Shaping a nanobody against major sperm protein

How can one binding surface satisfy acids, bases and greasy side chains at once? This site on Caenorhabditis major sperm protein mixes all three across its strands and loops. A binder must cover the nonpolar parts without stranding the charges, and a side chain that attracts one neighbor may repel the next.

Target sequence: MEKSEDGVKTVPLQQTVSDSQLSERADVDLSVDPEEALFPPVGAGKSDHMVVNYTKFRLALKAKCSNNGVFRVDPVFQIIEPNKCKNVTISRSPGGVIKKNDKVLLMYAPCDEKMTDVKAFFKELDLKSKDGQKYVKIPIGVESGQKKVNLDR

Starting nanobody: QVQLQESGGGLVQPGGSLRLSCAASGRTGTMYAASWFRQAPGKEREFVAVAKWSIGITFYADSVQGRFTVSRDDAKNTVYLQMNSLKPEDTAVYYCAIKFLYGGGRRLTYWGQGTQVTVSA

In silico complex, binder last:
Amino acid sequence: MEKSEDGVKTVPLQQTVSDSQLSERADVDLSVDPEEALFPPVGAGKSDHMVVNYTKFRLALKAKCSNNGVFRVDPVFQIIEPNKCKNVTISRSPGGVIKKNDKVLLMYAPCDEKMTDVKAFFKELDLKSKDGQKYVKIPIGVESGQKKVNLDR
Amino acid sequence: QVQLQESGGGLVQPGGSLRLSCAASGRTGTMYAASWFRQAPGKEREFVAVAKWSIGITFYADSVQGRFTVSRDDAKNTVYLQMNSLKPEDTAVYYCAIKFLYGGGRRLTYWGQGTQVTVSA
Repeated sequence: MEKSEDGVKTVPLQQTVSDSQLSERADVDLSVDPEEALFPPVGAGKSDHMVVNYTKFRLALKAKCSNNGVFRVDPVFQIIEPNKCKNVTISRSPGGVIKKNDKVLLMYAPCDEKMTDVKAFFKELDLKSKDGQKYVKIPIGVESGQKKVNLDR
Repeated sequence: QVQLQESGGGLVQPGGSLRLSCAASGRTGTMYAASWFRQAPGKEREFVAVAKWSIGITFYADSVQGRFTVSRDDAKNTVYLQMNSLKPEDTAVYYCAIKFLYGGGRRLTYWGQGTQVTVSA
């Protein structure tokens, strides 16, 4: 009953999936809310983001920041158990300038129950992996209203 | 500019049922996904259910699989969580989130304020 009413759509996703829709499906494993980190035009600040693990797997996370001179991410390394939520805080330095393509990437991969050293896990994984590591992107921007006004339209 | 109004929480006996509603109003886009989360006192917020209608996927936390069902009424911009066979462990504040797609490919998520569900004899 539940499958036929809510969880199962007969839409043939493979037939309609484009490259941009494939990118959209990448967040089936994790989501981040809010999806963007918006800061006031000037001044120090913090942006808190809830990260949700939708999978049945224990996931190791590594936060990468495009602009380490201005932004810090806490925590950099963590584990999110299946069905759990964890916080990620992005902090902006006083006087830091936000650039057009500033962002945080949350890299993630399944890990076993015995793994405890997330930093070492990603160091090893980075050596094995090429460009195929999974991630969720958090764009960084300014609360100028331009993006919000466009979305409200 | 979108507000979510949750309703349907309350006190219920073990084995009972509740139906939570999450109605969106304001400048809504095309609803493509919705999620339910819960947080019990002293515990981390945990995922309960998600439906991603745009790609035909629904996931449930193991603890609620087979007992809870997510659905929607697209015309009313409303998402539901049907909760059956409720247990004391289901006691929590329940939060909804709805994801909308707007022109230009923009995606926004809105959150409700939460509604209390208490399961006790």

All structures and binding effects here are inferred by computation, not measured. Residues are numbered sequentially along each chain, not by an antibody scheme. Each variant is built on the current lead, initially the starting nanobody, and every substitution is in the binder, whose variable loops are CDR1, CDR2 and CDR3.

Q: What happens with serine in place of Tyr32 and threonine in place of Ser35, both in CDR1?

A: Computed binding stays about the same. One substitution removes an aromatic ring and the other adds a methyl group, but neither design settles into a reliable position on the target. The current lead stays.

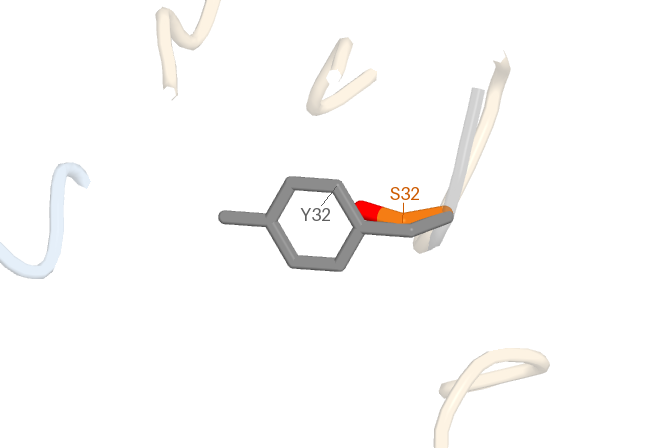
Serine in place of Tyr32, with the old binder overlaid on the new pose, old side chain gray and new orange; target residues, blue in these close-ups, are too distant to appear. Only one of the repeated predictions is pictured each time, with dashes for its possible hydrogen bonds; the text goes by what most predictions agree on, which may be fewer bonds.

Q: What about leucine in place of Phe59 in CDR2 and glutamine in place of Arg107 in CDR3?

A: This variant is predicted to bind more weakly and is dropped. It gives up a ring and a positive charge, but without a dependable pose neither loss can be tied to a contact.

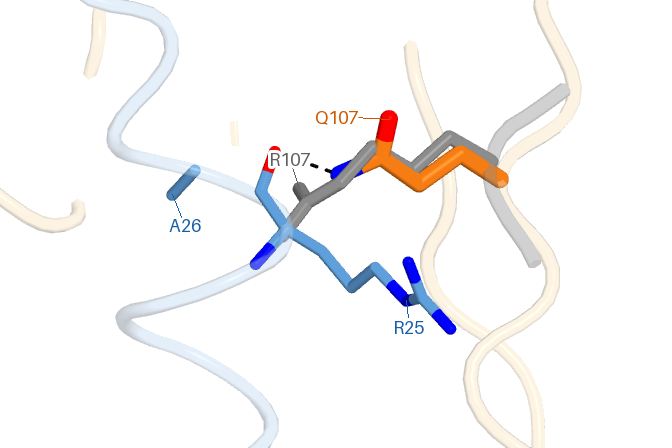
Glutamine in place of Arg107, with target Arg25 and Ala26, the old binder overlaid on the new pose.

Q: How does the binder fare with glutamate in place of Arg27, asparagine in place of Thr58 and histidine in place of Arg107, one in each loop?

A: Predicted affinity falls, so the current lead stays. Removing two arginines makes the binder less positive, but its placement remains too uncertain to show whether that is the cause.

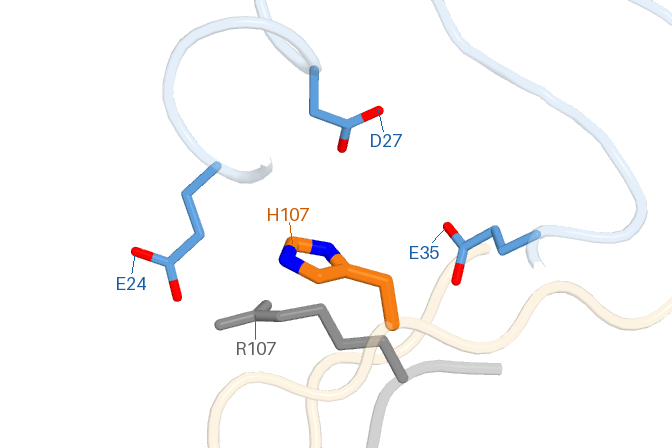
Histidine in place of Arg107, with target Glu24, Asp27 and Glu35.

Q: What follows from valine in place of Ile55 in CDR2 and glycine in place of Thr109 in CDR3?

A: Predicted affinity is essentially unchanged. Both side chains shrink in a binder that has no well-defined interface before or after, and neither substitution is kept.

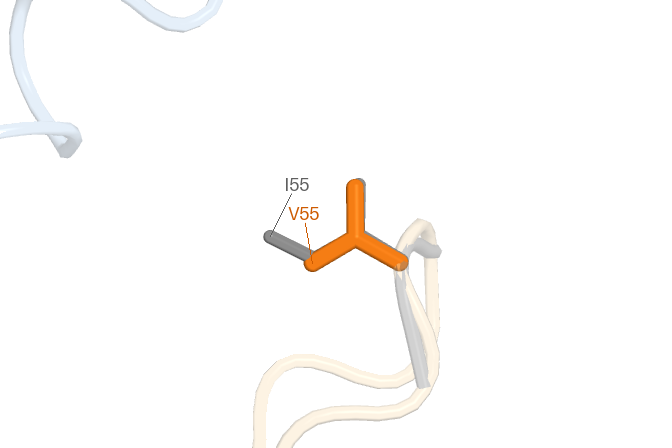
Valine in place of Ile55, the old binder overlaid on the new pose, with no target residue near enough to draw.

Q: What about histidine in place of Phe59 in CDR2, with leucine in place of Tyr102 and isoleucine in place of Leu108 in CDR3?

A: Computed binding again holds roughly level. Altering two aromatic residues and the branching of a nonpolar one leaves the docking unresolved, and the starting nanobody remains the current lead.

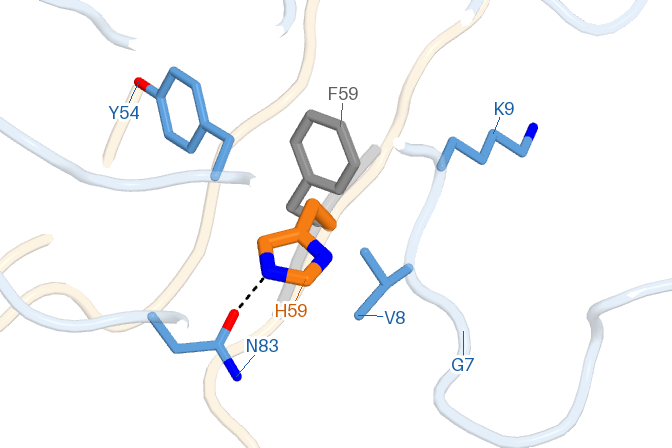
Histidine in place of Phe59, with target Gly7, Val8, Lys9, Tyr54 and Asn83, the old binder overlaid on the new pose.

Q: What does glutamate in place of Val50 in CDR2 do?

A: The binder is predicted to bind more tightly, and this variant becomes the current lead. A defined pose emerges, in which its Glu50 lies against target Tyr54 and forms a hydrogen bond with it. Valine's side chain cannot hydrogen bond, so glutamate's longer reach and polar tip plausibly help locate the binder.

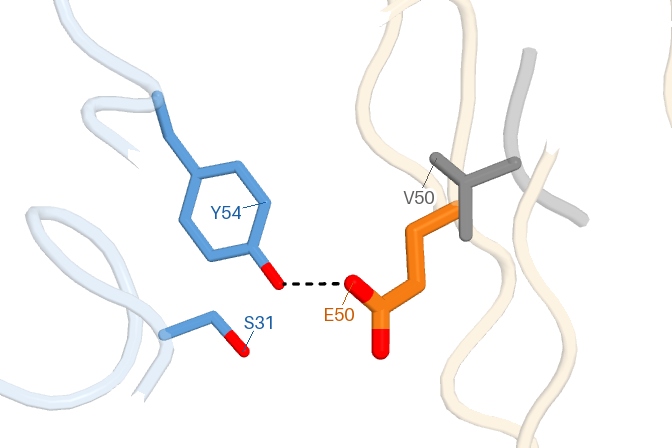
Glutamate in place of Val50, with target Ser31 and Tyr54.

Q: What comes of leucine in place of Thr58 in CDR2, plus serine in place of both Arg106 and Thr109 in CDR3?

A: Computed binding goes down sharply, and the variant, no longer reliably placed, is discarded. In the current lead, Thr58 and Arg106 make no lasting target contact, whereas Thr109 hydrogen bonds to target Asp33 and rests against it. Serine keeps the hydroxyl but lacks the methyl group, which may matter, though the three effects cannot be separated.

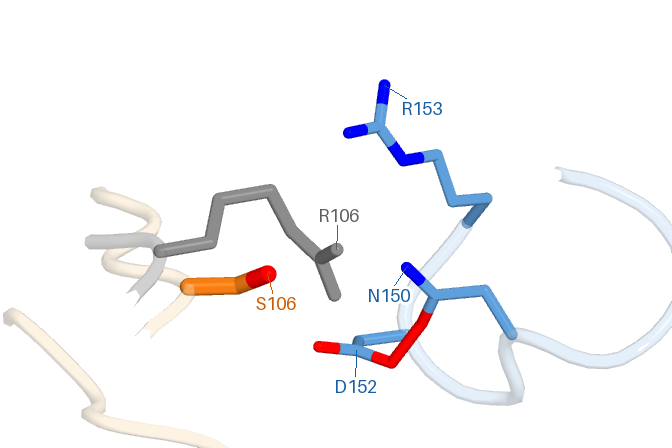
Serine in place of Arg106, with target Asn150, Asp152 and Arg153, the variant overlaid on the earlier pose.

Q: What about leucine in place of Arg27 in CDR1 and lysine in place of Arg107 in CDR3?

A: Predicted affinity rises, and both substitutions join Glu50 in the current lead. Binder position 27 has no steady partner in either form, and Lys107 forms a salt bridge to target Glu35 just as arginine does. The binder shifts, but these contacts do not explain the gain.

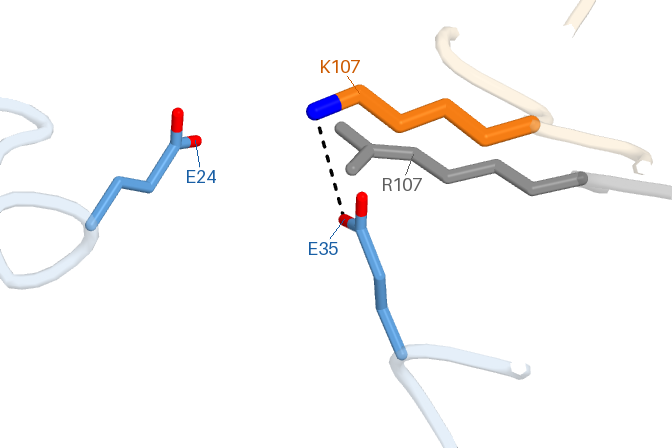
Lysine in place of Arg107, with target Glu24 and Glu35.

Q: What does proline in place of Thr109 in CDR3 do?

A: The modelled interface deteriorates severely, so threonine stays. Where Thr109 touches and hydrogen bonds to target Asp33, the proline variant has no settled pose. Proline lacks both a hydroxyl and a backbone NH, and it restricts the chain. Since glycine here accompanies no change in the starting nanobody, threonine seems to matter once this interface has formed.

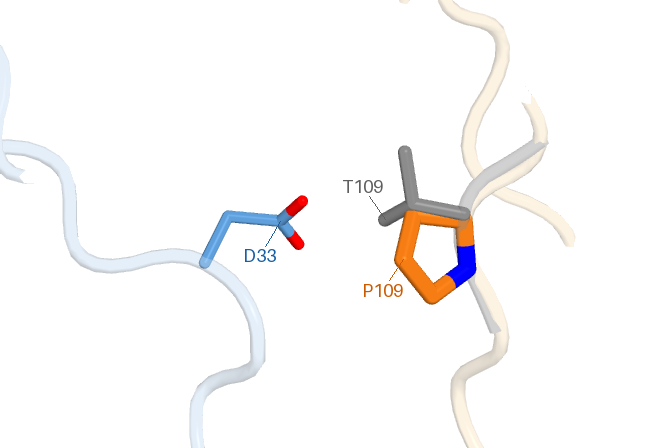
Proline in place of Thr109, with target Asp33, the variant overlaid on the earlier pose.

Q: What happens with tyrosine in place of both Trp53 and Phe59 in CDR2?

A: The variant is predicted to bind far worse and is set aside. Binder position 53 has no stable target contact either way. Phe59 lies against target Val28 and Tyr54, but Tyr59 retains only Val28, and binder Asp62 loses a backbone hydrogen bond to target Asn83. These losses may explain the drop, without showing which substitution causes them.

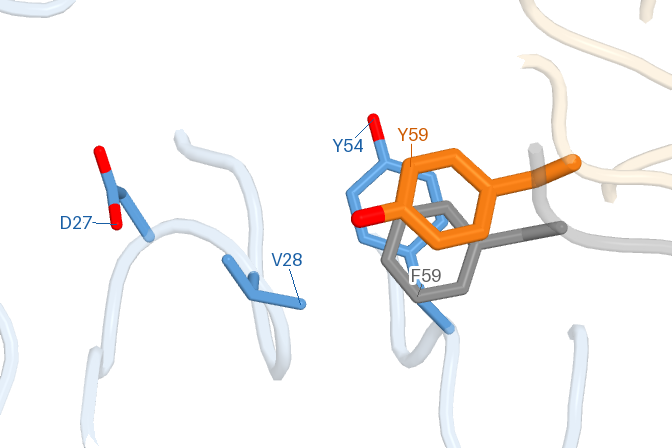
Tyrosine in place of Phe59, with target Asp27, Val28 and Tyr54.

Q: What about threonine in place of Ala33 in CDR1, together with tyrosine in place of Phe59?

A: Predicted affinity falls steeply, and neither is kept. Binder Ala33 has no steady target contact, while Phe59 meets target Val28 and Tyr54; the variant cannot be placed with confidence. Extra bulk at 33 or the hydroxyl at 59 could be responsible.

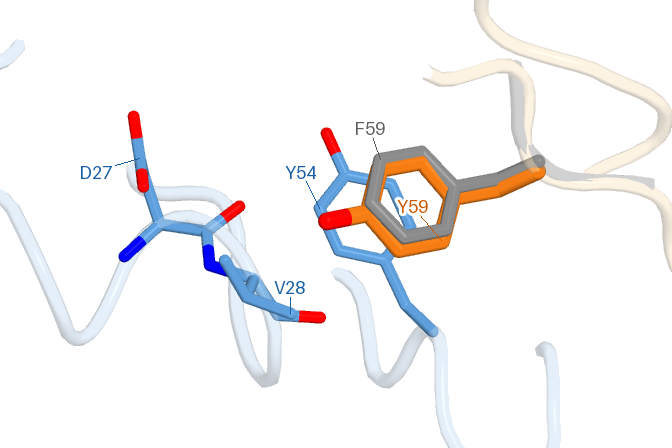
Tyrosine in place of Phe59, with target Asp27, Val28 and Tyr54, the variant overlaid on the earlier pose.

Q: How does the binder fare with arginine in place of both Leu27 and Lys107, plus glutamine in place of Leu108 in CDR3?

A: It is predicted to bind much more weakly, so the current lead stays. The pose moves, yet position 107 still pairs with target Glu35, and 27 and 108 still lack lasting contacts. The arginines undo an earlier gain, and polar glutamine may also unsettle the loop, but the contacts give no clear explanation.

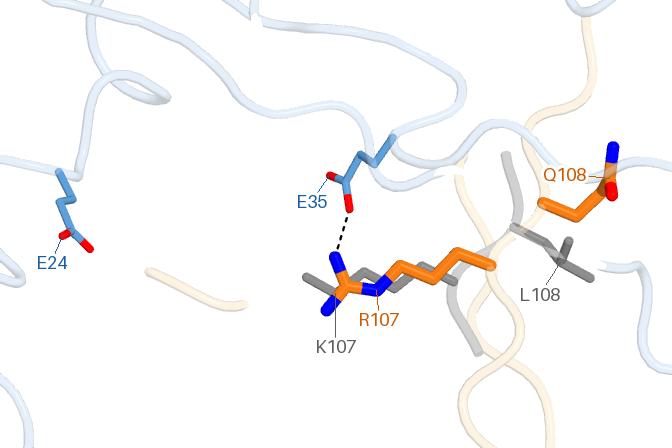
Arginine in place of Lys107 and glutamine in place of Leu108, with target Glu24 and Glu35.

Q: What does asparagine in place of Ile55 in CDR2 do?

A: Computed binding goes down, and the substitution is dropped. Ile55 only grazes target Asp27, and Asn55 finds no steady partner. As the binder moves, its Asp62 comes against target Lys56 while its Lys52 leaves target Tyr54. That rearrangement may matter more than the faint contact lost at 55.

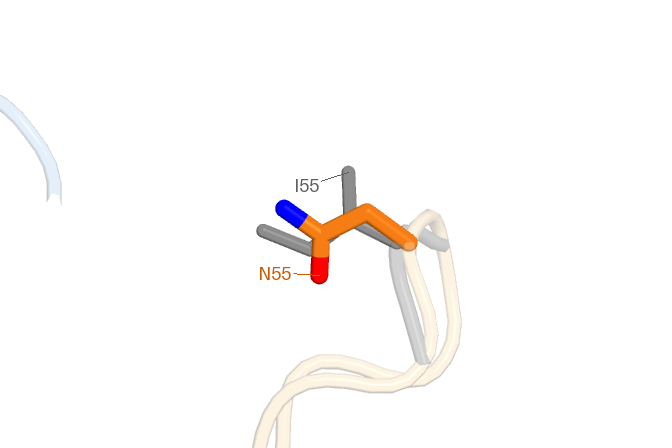
Asparagine in place of Ile55, the old binder overlaid on the new pose, with no target residue near enough to draw.

Q: What comes of tyrosine in place of both Trp53 and Phe59, with threonine in place of Ile55, all in CDR2?

A: The modelled interface improves, and all three enter the current lead. Neither Tyr53 nor Thr55 holds a target contact, and position 59 trades target Val28 and Tyr54 for Arg25, whose flat, positive group suits an aromatic ring. In the shifted pose, binder Glu44 gains a salt bridge to target Lys86, and binder Arg45 lies against target Cys85, their backbones hydrogen bonded. Meanwhile, binder Phe47 leaves target Val52, and binder Glu50 loses its hold on target Tyr54.

The two tyrosines alone are predicted to bind far worse, so Thr55 makes the difference in their company, perhaps by changing how the loop sits. Its effect without them is untested.

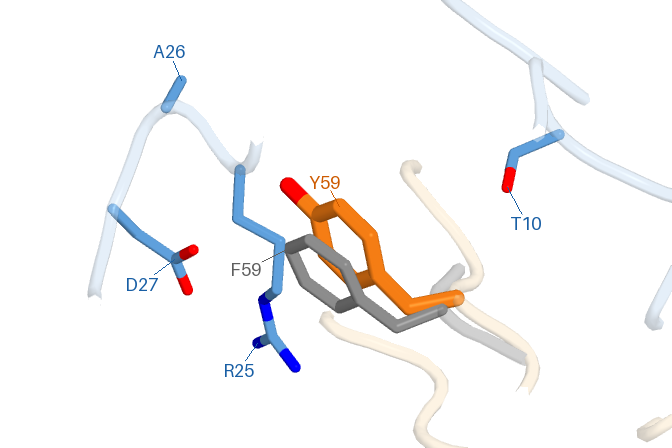
Tyrosine in place of Phe59, with target Thr10, Arg25, Ala26 and Asp27, the old binder overlaid on the new pose.

Q: What about phenylalanine in place of both Tyr53 and Ile57, with proline in place of Thr55, again in CDR2?

A: Predicted affinity falls a long way, and none is kept. These positions have no steady target contact before or after, but the binder moves. Its Tyr59 reaches target Tyr54, while its Glu50 loses a salt bridge to target Arg25. That loss may contribute, even though like charges also separate: binder Glu50 from target Asp27, and binder Lys52 from target Arg25.

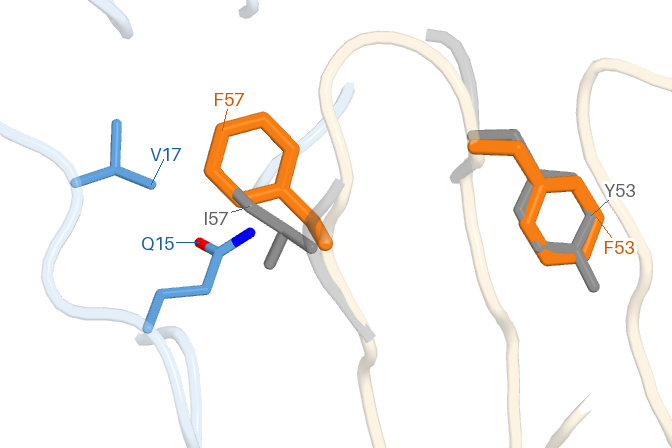
Phenylalanine in place of Ile57 and Tyr53, with target Gln15 and Val17, the old binder overlaid on the new pose.

The best design overall carries Leu27, Glu50, Tyr53, Thr55, Tyr59 and Lys107. It is predicted to bind far better than the starting nanobody, with a confidently modelled interface.

Final sequence: QVQLQESGGGLVQPGGSLRLSCAASGLTGTMYAASWFRQAPGKEREFVAEAKYSTGITYYADSVQGRFTVSRDDAKNTVYLQMNSLKPEDTAVYYCAIKFLYGGGRKLTYWGQGTQVTVSA

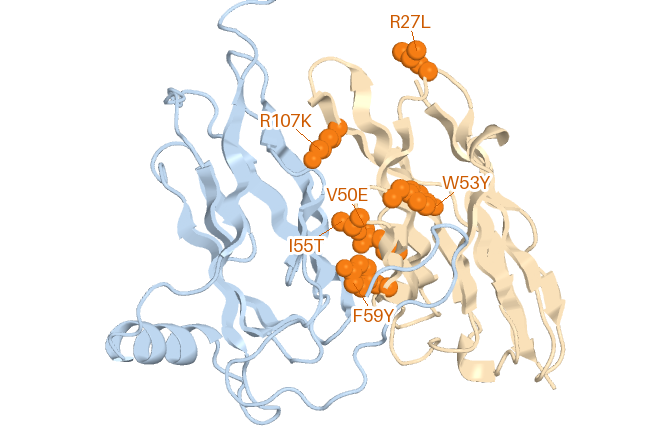
The whole final complex, target pale blue and binder pale orange, with side chains that differ from the start as orange spheres.

The predictions favor a binder that meets the target's strands largely through its framework. Aromatic side chains provide the packing: binder Phe37 covers target Met50, Val52 and Cys85, binder Trp111 meets target Met50, and binder Phe47 meets target Tyr54 and Asn83. The binder's acidic Glu44 and Glu46 pair with target Lys86 and Lys84, respectively, while its Arg45 and Phe47 hydrogen bond, backbone to backbone, with target Cys85 and Asn83.

In the loops, the predictions favor an acid at binder 50 and an aromatic ring at 59 for target Arg25, and a base at binder 52 for target Asp27, although each of these charges also sits near one of its own sign. Target Asp33 takes a salt bridge from binder Lys99 and a hydrogen bond from binder Thr109. The predictions argue against proline at 109 and asparagine at 55 and, less firmly, against removing the positive charge at 107. They also discourage judging CDR2 substitutions one at a time, since tyrosines at 53 and 59 are favored here only alongside Thr55, a residue with no steady grip on the target.